Q: What is the target?

A: It is a DUF2461 domain-containing protein from Bacillota. The site combines strands rich in aromatic residues with loops carrying both charged and nonpolar side chains.

Q: Here is the target: MFQGFSEGTIQFLQGLKENNNKAWFEANKPTYQNFVQEPLRELVDELGPFMLSIDALFEISPKKAISRINRDIRFSHDKSPYRSNMWISFKRQYLDWKAEPTYFFEIFPDFYRYGMGFYCTPRETMDKLREMIDEKKKDFQQIHHLYQSQNIFRIEGEKYKRILNANLTAELNEWYQRKEVYFVCNRNIDELLFEKELVPVLRDGFKILEPFYHYFLRLKK

And here is the starting minibinder: FIGESPEDRKDYREYMRKELRKLGFTDEEIEEIIDDPLMLHFLVETFDEMSDEEKKKLEKFLRGFLR

Computed backbone of the complex, before any changes:
Amino acid sequence: MFQGFSEGTIQFLQGLKENNNKAWFEANKPTYQNFVQEPLRELVDELGPFMLSIDALFEISPKKAISRINRDIRFSHDKSPYRSNMWISFKRQYLDWKAEPTYFFEIFPDFYRYGMGFYCTPRETMDKLREMIDEKKKDFQQIHHLYQSQNIFRIEGEKYKRILNANLTAELNEWYQRKEVYFVCNRNIDELLFEKELVPVLRDGFKILEPFYHYFLRLKK
Amino acid sequence: FIGESPEDRKDYREYMRKELRKLGFTDEEIEEIIDDPLMLHFLVETFDEMSDEEKKKLEKFLRGFLR
């Protein structure tokens, strides 16, 4: 049963960031297993059944939901073999998941965050979103109102440098100008991270995002 | 987004610029290809394992994408 992360979790991630090599990782592997892997597995087990109420097609097994710690360094100038951040993600198993909306929780050495968005937002999806904004579609207006009526999540993601529509408000351009989109709550390392109450906080947040999840899922059709 | 560093994305784009230039794409075409996050991700995952024949098929595919 998930009881919260621990200071050992943060200390391990900080230590890995500062000593990012195989020898250090292998010497500290029991700490990784106990303070990183096990709490993440427990968190997936606690959240999984609830996430199926949002989308019955979500993959909820810890093995598929939890990120790998190894980096793909084939093309990177930074040859550090490990990530110092870990995440869980809930996504459909049988689709091209990188192009579908995905829920996530991610922990770094110095902060954590949770939300929903695309790993790789398709241009077609963003073009359809822009079309709905241009045509003042009721479905978008409803989603925009829901976004404005909550203060936990912020829309984020890379924007075009060039202004696509000079006639829109700043609020609408927070949607219109994006290449990529996700909704995120960023939190400093705080007592909540170390408490079992993290689970209901994440459930409540993911529930808030449910209309946005289904909106973006349908937008591809 | 999740798990991806801005510096790694920059390195991936630079690697793909070099490789796509070798295939004969213009700078404008290259930027359009690598600016698409799905296309960049696909290329990073697959390009280094492609044979010369597979790269020819890729070129045809990318020309269709650019239309």
């Amino acid at each position: 049963m998930f009881q919260g992360f621990s200071e050992g979790t943060i200390q391990f991630l900080q230590g890995l960031k500062e000593n990012n090599n195989k020898a250090w990782f292998e010497a500290n592997k029991p700490t990784y297993q106990n303070f990183v892997q096990e709490p993440l597995r427990e968190l997936v087990d606690e959240l999984g059944p609830f996430m199926l109420s949002i989308d019955a097609l979500f993959e909820i097994s810890p093995k598929k939901a939890i990120s790998r710690i190894n980096r793909d360094i084939r093309f990177s100038h930074d040859k550090s073999p490990y990530r110092s951040n870990m995440w869980i993600s809930f996504k459909r198993q049988y689709l091209d998941w990188k192009a579908e909306p995905t829920y996530f929780f991610e922990i770094f050495p110095d902060f954590y965050r949770y939300g929903m968005g695309f790993y790789c937002t398709p241009r077609e999806t963003m073009d359809k979103l822009r079309e709905m904004i241009d045509e003042k579609k009721k479905d978008f207006q409803q989603i925009h109102h829901l976004y404005q009526s909550q203060n936990i999540f912020r829309i984020e993601g890379e924007k075009y440098k060039r202004i696509l529509n000079a006639n829109l408000t700043a609020e609408l351009n927070e949607w219109y100008q994006r290449k990529e989109v996700y909704f995120v709550c960023n939190r400093n390392i705080d007592e909540l991270l170390f408490e079992k109450e993290l689970v209901p906080v994440l459930r409540d947040g993911f529930k808030i995002l449910e209309p946005f999840y289904h909106y973006f899922l349908r937008l591809k059709k | 987004f999740i798990g991806e560093s801005p510096e790694d994305r920059k390195d991936y784009r630079e690697y793909m610029r070099k490789e796509l230039r070798k295939l004969g794409f213009t700078d404008e075409e290259i930027e359009e290809i690598i600016d698409d996050p799905l296309m960049l991700h696909f290329l990073v995952e697959t390009f280094d394992e492609m044979s010369d024949e597979e790269k020819k098929k890729l070129e045809k595919f990318l020309r269709g994408f650019l239309r």

How should I read the results?

A: All structures and binding changes are computed, not observed. Mutations are always in the 67-residue binder, and any residue numbered higher is the target's.

Q: How does the first step, Leu38 to Phe, change binding?

A: It boosts predicted binding and becomes the current lead. In helix 3, Leu38 rests against the target's Ala99, Cys120 and Pro122. The larger ring keeps these and adds Thr121, plausibly covering the patch more fully.

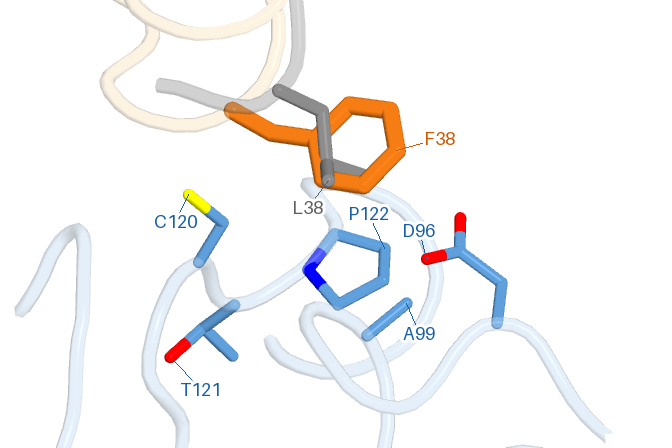
Leu38 to Phe, with the old side chain gray, the new one orange, and target residues including Ala99, Cys120, Thr121 and Pro122 blue. Here and below, any dashes link polar atoms that lie close in one sampled model; a bond that most other predictions lack is treated as absent in the text.

Q: Is Ile2 to Trp with Pro37 to Gly stronger, weaker or unchanged?

A: Weaker, by prediction. In the opening loop, Trp2 extends beyond isoleucine's partners, target Trp87 and Phe104, to Thr102, Glu106, Phe118 and Tyr119. Gly37 trades packing on target Lys179 for a backbone hydrogen bond to Thr121, and binder Arg9 loses its salt bridge to Glu158. Glycine may loosen helix 3, but neither mutation is tested alone.

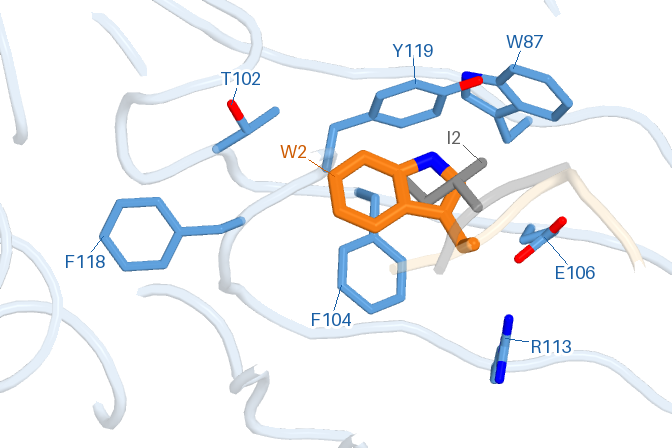
Ile2 to Trp beside target Trp87, Phe104, Phe118 and Tyr119.

Q: Where does Ile2 to Trp with Tyr15 to Phe and Phe38 to Ala land against the current lead?

A: On par in the predictions, so the lead stays. Trp2 adds target Thr102 and Tyr119, Phe15 keeps tyrosine's contact with Phe75, and Ala38 retains only Cys120. Gains and losses may cancel.

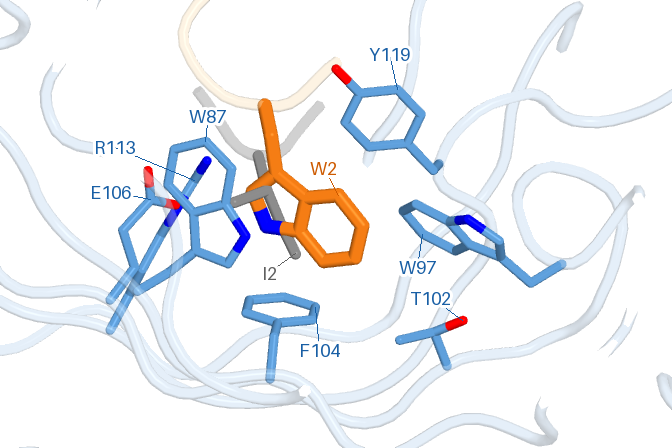
Ile2 to Trp among target Trp87, Thr102, Phe104 and Tyr119.

Q: What happens with Val44 to Ser and Phe65 to Leu?

A: Binding is expected to stay level, and neither is kept. Ser44 gives up valine's packing on target Phe75 and only grazes Arg74, while Leu65, in helix 4, lets go of Arg123. Both old contacts seem dispensable.

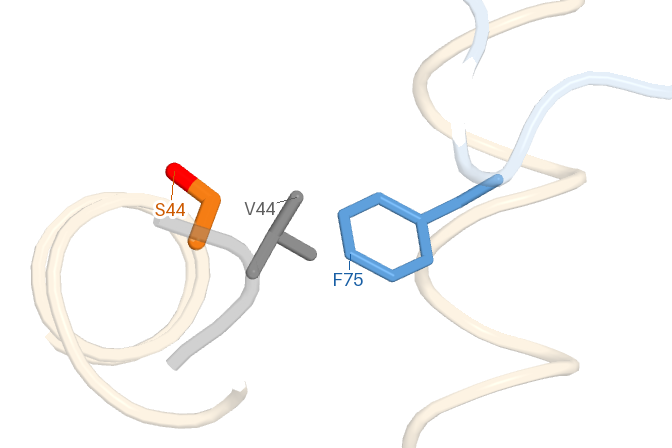
Val44 to Ser near target Phe75.

Q: What do Ile2 to Tyr and Phe38 to Trp do to binding?

A: They erode it in the model. Both enlarge side chains already touching the target, at Trp87 and Phe104 and around Pro122. Crowding is possible, but no reliable pose emerges to show it.

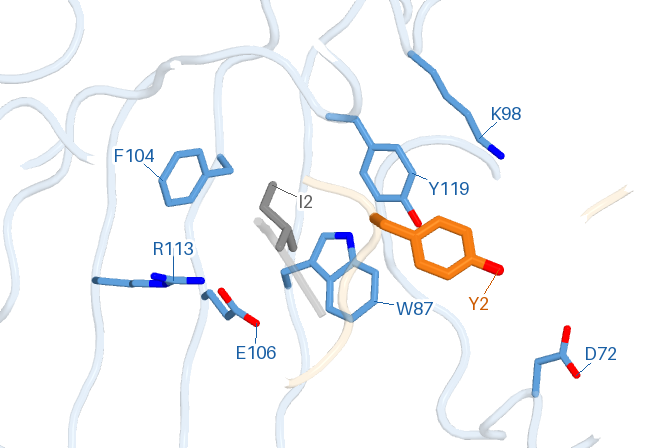
Ile2 to Tyr, laid onto the earlier design's pose, near target Trp87 and Phe104.

Q: How would you class Gly3 to Ile with His41 to Leu?

A: As a far weaker predicted binder. In the lead, Gly3's backbone hydrogen-bonds to target Arg83 and Glu106, and His41 lies against Cys120. A branched side chain might distort the opening loop, though the variant's placement is too uncertain to tell.

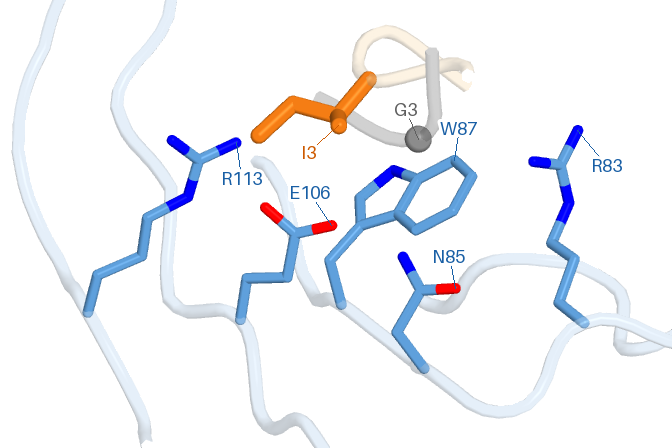
Gly3 to Ile, overlaid on the earlier pose, near target Arg83, Trp87 and Glu106.

Q: Where does Asp11 to His rank?

A: Below the current lead, as computed. Asp11, in helix 1, nestles against target Ser76 and His77 and hydrogen-bonds to both the backbone and side chain of His77. The new contacts are uncertain, but a bulkier ring probably cannot replace that compact carboxylate.

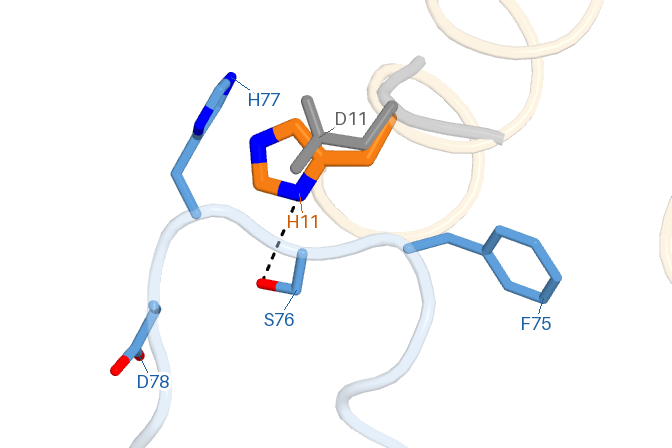
Asp11 to His beside target Phe75, Ser76, His77 and Asp78.

Q: What if the binder carries Phe1 to Asn and Glu45 to Asp?

A: Predicted binding deteriorates. Phe1 sits among target Phe104, Phe118, Tyr119 and Tyr182, and Glu45 pairs with Lys98. Lost aromatic packing or a shorter acidic reach could be responsible, but there is no dependable pose to check.

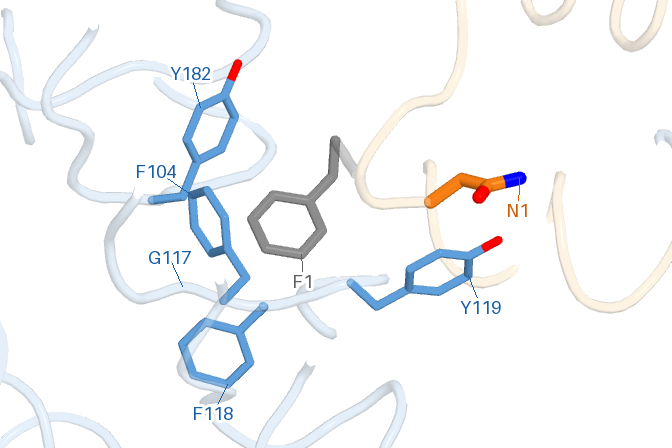
Phe1 to Asn, placed on the earlier pose, among target Phe104, Phe118, Tyr119 and Tyr182.

Q: How do Phe1 to Ile and Pro37 to Asp affect binding?

A: They sharply erode it in the prediction. The same aromatic ring goes, along with the proline that rests on target Lys179. The model cannot settle on a placement, so the cause stays open.

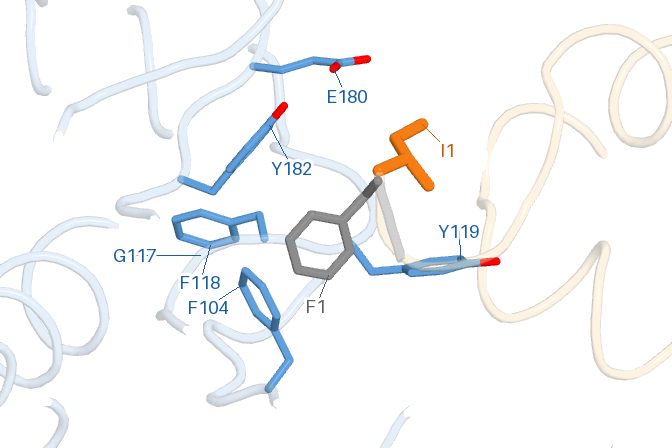
Phe1 to Ile near target Phe104, Tyr119 and Tyr182.

Q: Stronger, weaker or no change for Pro37 to Tyr with Glu45 to Gly?

A: Modelled as weaker. Tyr37 meets target Cys120 and Glu180 instead of Lys179, and Gly45 forfeits the Lys98 salt bridge. Bridges to target Glu158 and Arg123 also go, though one forms to Arg74. Lost charge pairing and a more flexible helix 3 may both contribute.

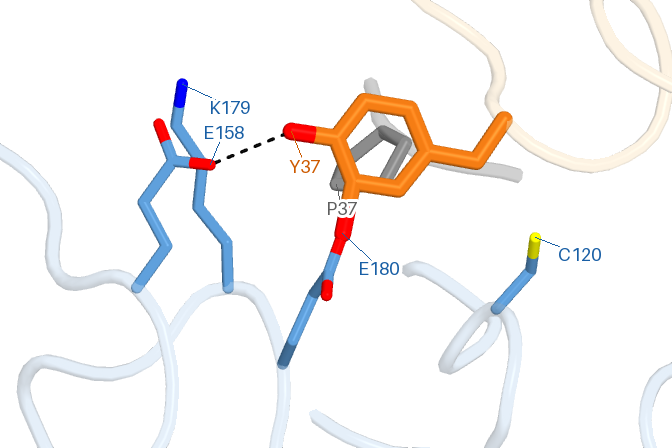
Pro37 to Tyr beside target Cys120, Lys179 and Glu180.

Q: Where do Tyr12 to Lys, Glu32 to Tyr and Asp48 to Leu put the design?

A: Above the current lead in predicted binding, so all three carry forward. Lys12 still touches target Phe75. Tyr32, in helix 2, replaces a salt bridge to Arg123 with packing and a backbone hydrogen bond, and Leu48 lies against Arg74. Arginine's flat head and hydrocarbon stem can suit such partners, but no single mutation can be credited.

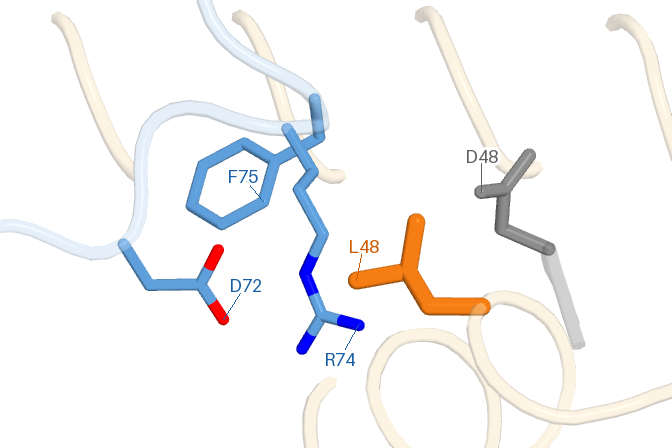
Asp48 to Leu near target Asp72, Arg74 and Phe75.

Q: What becomes of binding with Pro37 to Gly and Val44 to Gly?

A: It is predicted to hold level, leaving the lead unchanged. Gly37 exchanges packing on target Cys120 and Lys179 for a backbone hydrogen bond to Thr121, while Gly44 scarcely reaches Phe75. Binder Glu45 switches from Lys98 to Arg74. New polar contacts may offset the lost packing.

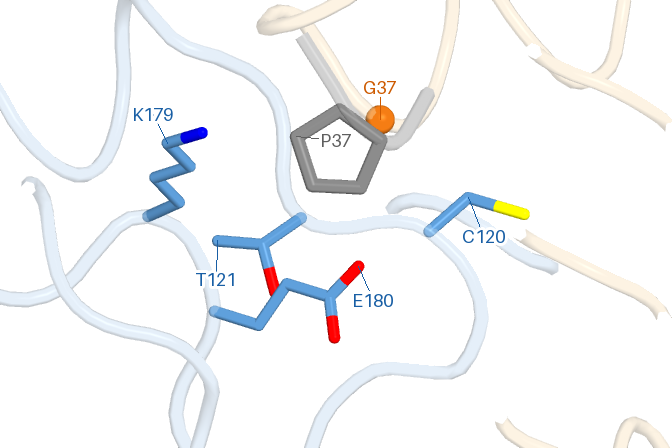
Pro37 to Gly beside target Cys120, Thr121 and Lys179.

Q: What is the effect of Tyr32 to Glu, Pro37 to Gly and Leu48 to Phe?

A: They erode computed binding. Glu32 regains its salt bridge to target Arg123 but loses tyrosine's packing. Gly37 only brushes the Cys120 region, and Phe48 skims Arg74 and Phe75, suggesting a looser fit overall.

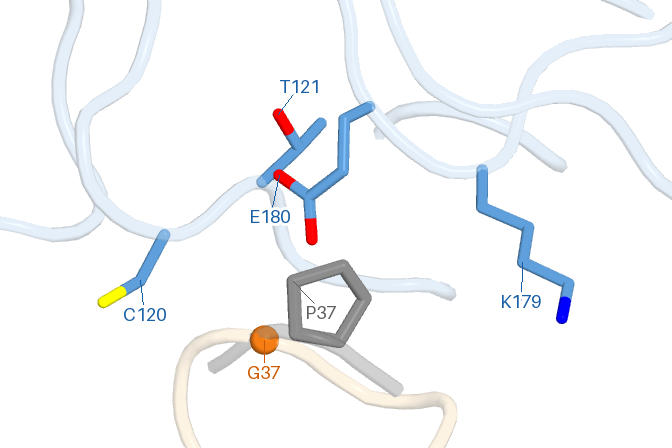
Pro37 to Gly near target Cys120, Thr121 and Glu180.

Q: Which bin takes Phe1 to Gly with Ile2 to Trp?

A: Stronger predicted binder, and the new lead. Trp2 spreads from target Trp87 and Phe104 to Phe1's former partners Phe118, Tyr119 and Tyr182, and hydrogen-bonds to Gly117's backbone. Gly1's backbone bonds to Tyr119 and Glu180. Removing the neighboring ring may let tryptophan settle in, although the earlier Trp2 variants carry other mutations that cloud the comparison.

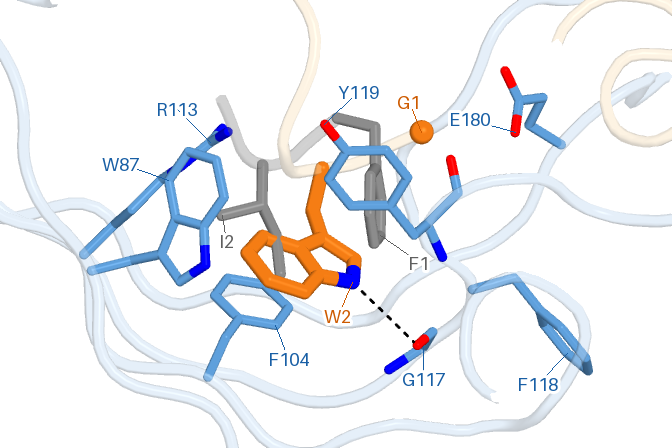
Phe1 to Gly and Ile2 to Trp among target Trp87, Phe104, Gly117 and Tyr119.

Q: What happens with Asp8 to Glu and Phe38 to Ala?

A: Binding is expected to improve, and both are kept. Glu8, in helix 1, loses aspartate's salt bridge to target Arg71, and Ala38 keeps only Pro122, so the local contacts do not explain it. Changes elsewhere may help: binder Trp2 gains a backbone hydrogen bond to Phe118, Glu4 meets Tyr119, and Asp35 meets Tyr160.

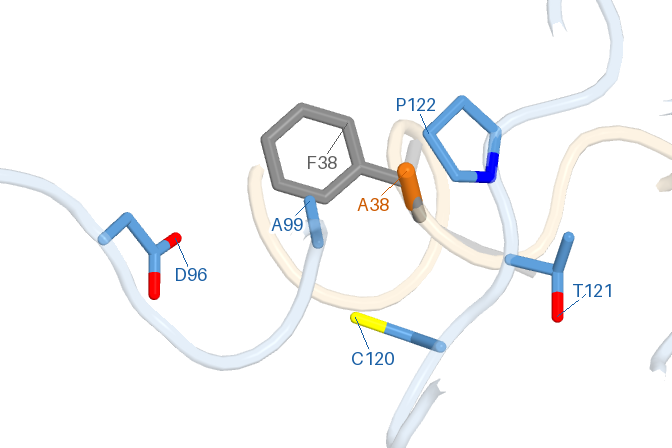
Phe38 to Ala near target Ala99, Cys120 and Pro122.

Q: Which design is best overall?

A: This last one, which has a confidently modelled interface and is predicted to bind far better than the start. It carries Gly1, Trp2, Glu8, Lys12, Tyr32, Ala38 and Leu48.

Its sequence is: GWGESPEERKDKREYMRKELRKLGFTDEEIEYIIDDPAMLHFLVETFLEMSDEEKKKLEKFLRGFLR

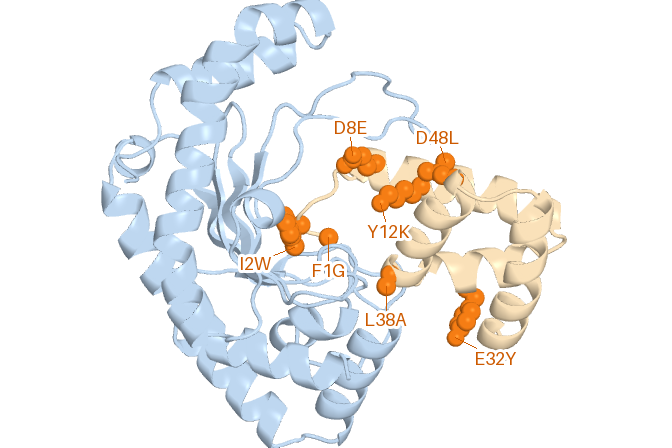
The final complex, with the target pale blue, the binder pale orange, and side chains that differ from the start as orange spheres.

Q: So what does this target want from a binder?

A: The predictions favor a large aromatic against target Trp87, Phe104 and Tyr119, best supplied by Trp2 between Gly1 and Gly3. They favor Asp11 for hydrogen bonding to target His77 and, as a set with Lys12, Tyr32 and Leu48 packing on target Arg123 and Arg74. Pro37 and His41 cover target Cys120, while Arg9, Arg13 and Glu45 supply opposite charges to target Glu158 and Lys98. Position 38 depends on context: Phe beats Leu early, yet the best design has Ala.

The clearest thing to avoid is His at position 11. The predictions also disfavor Ile3 with Leu41 and Ile1 with Asp37 most strongly, and both combinations that shorten Glu45 fare worse, though none of these pairs singles out one culprit.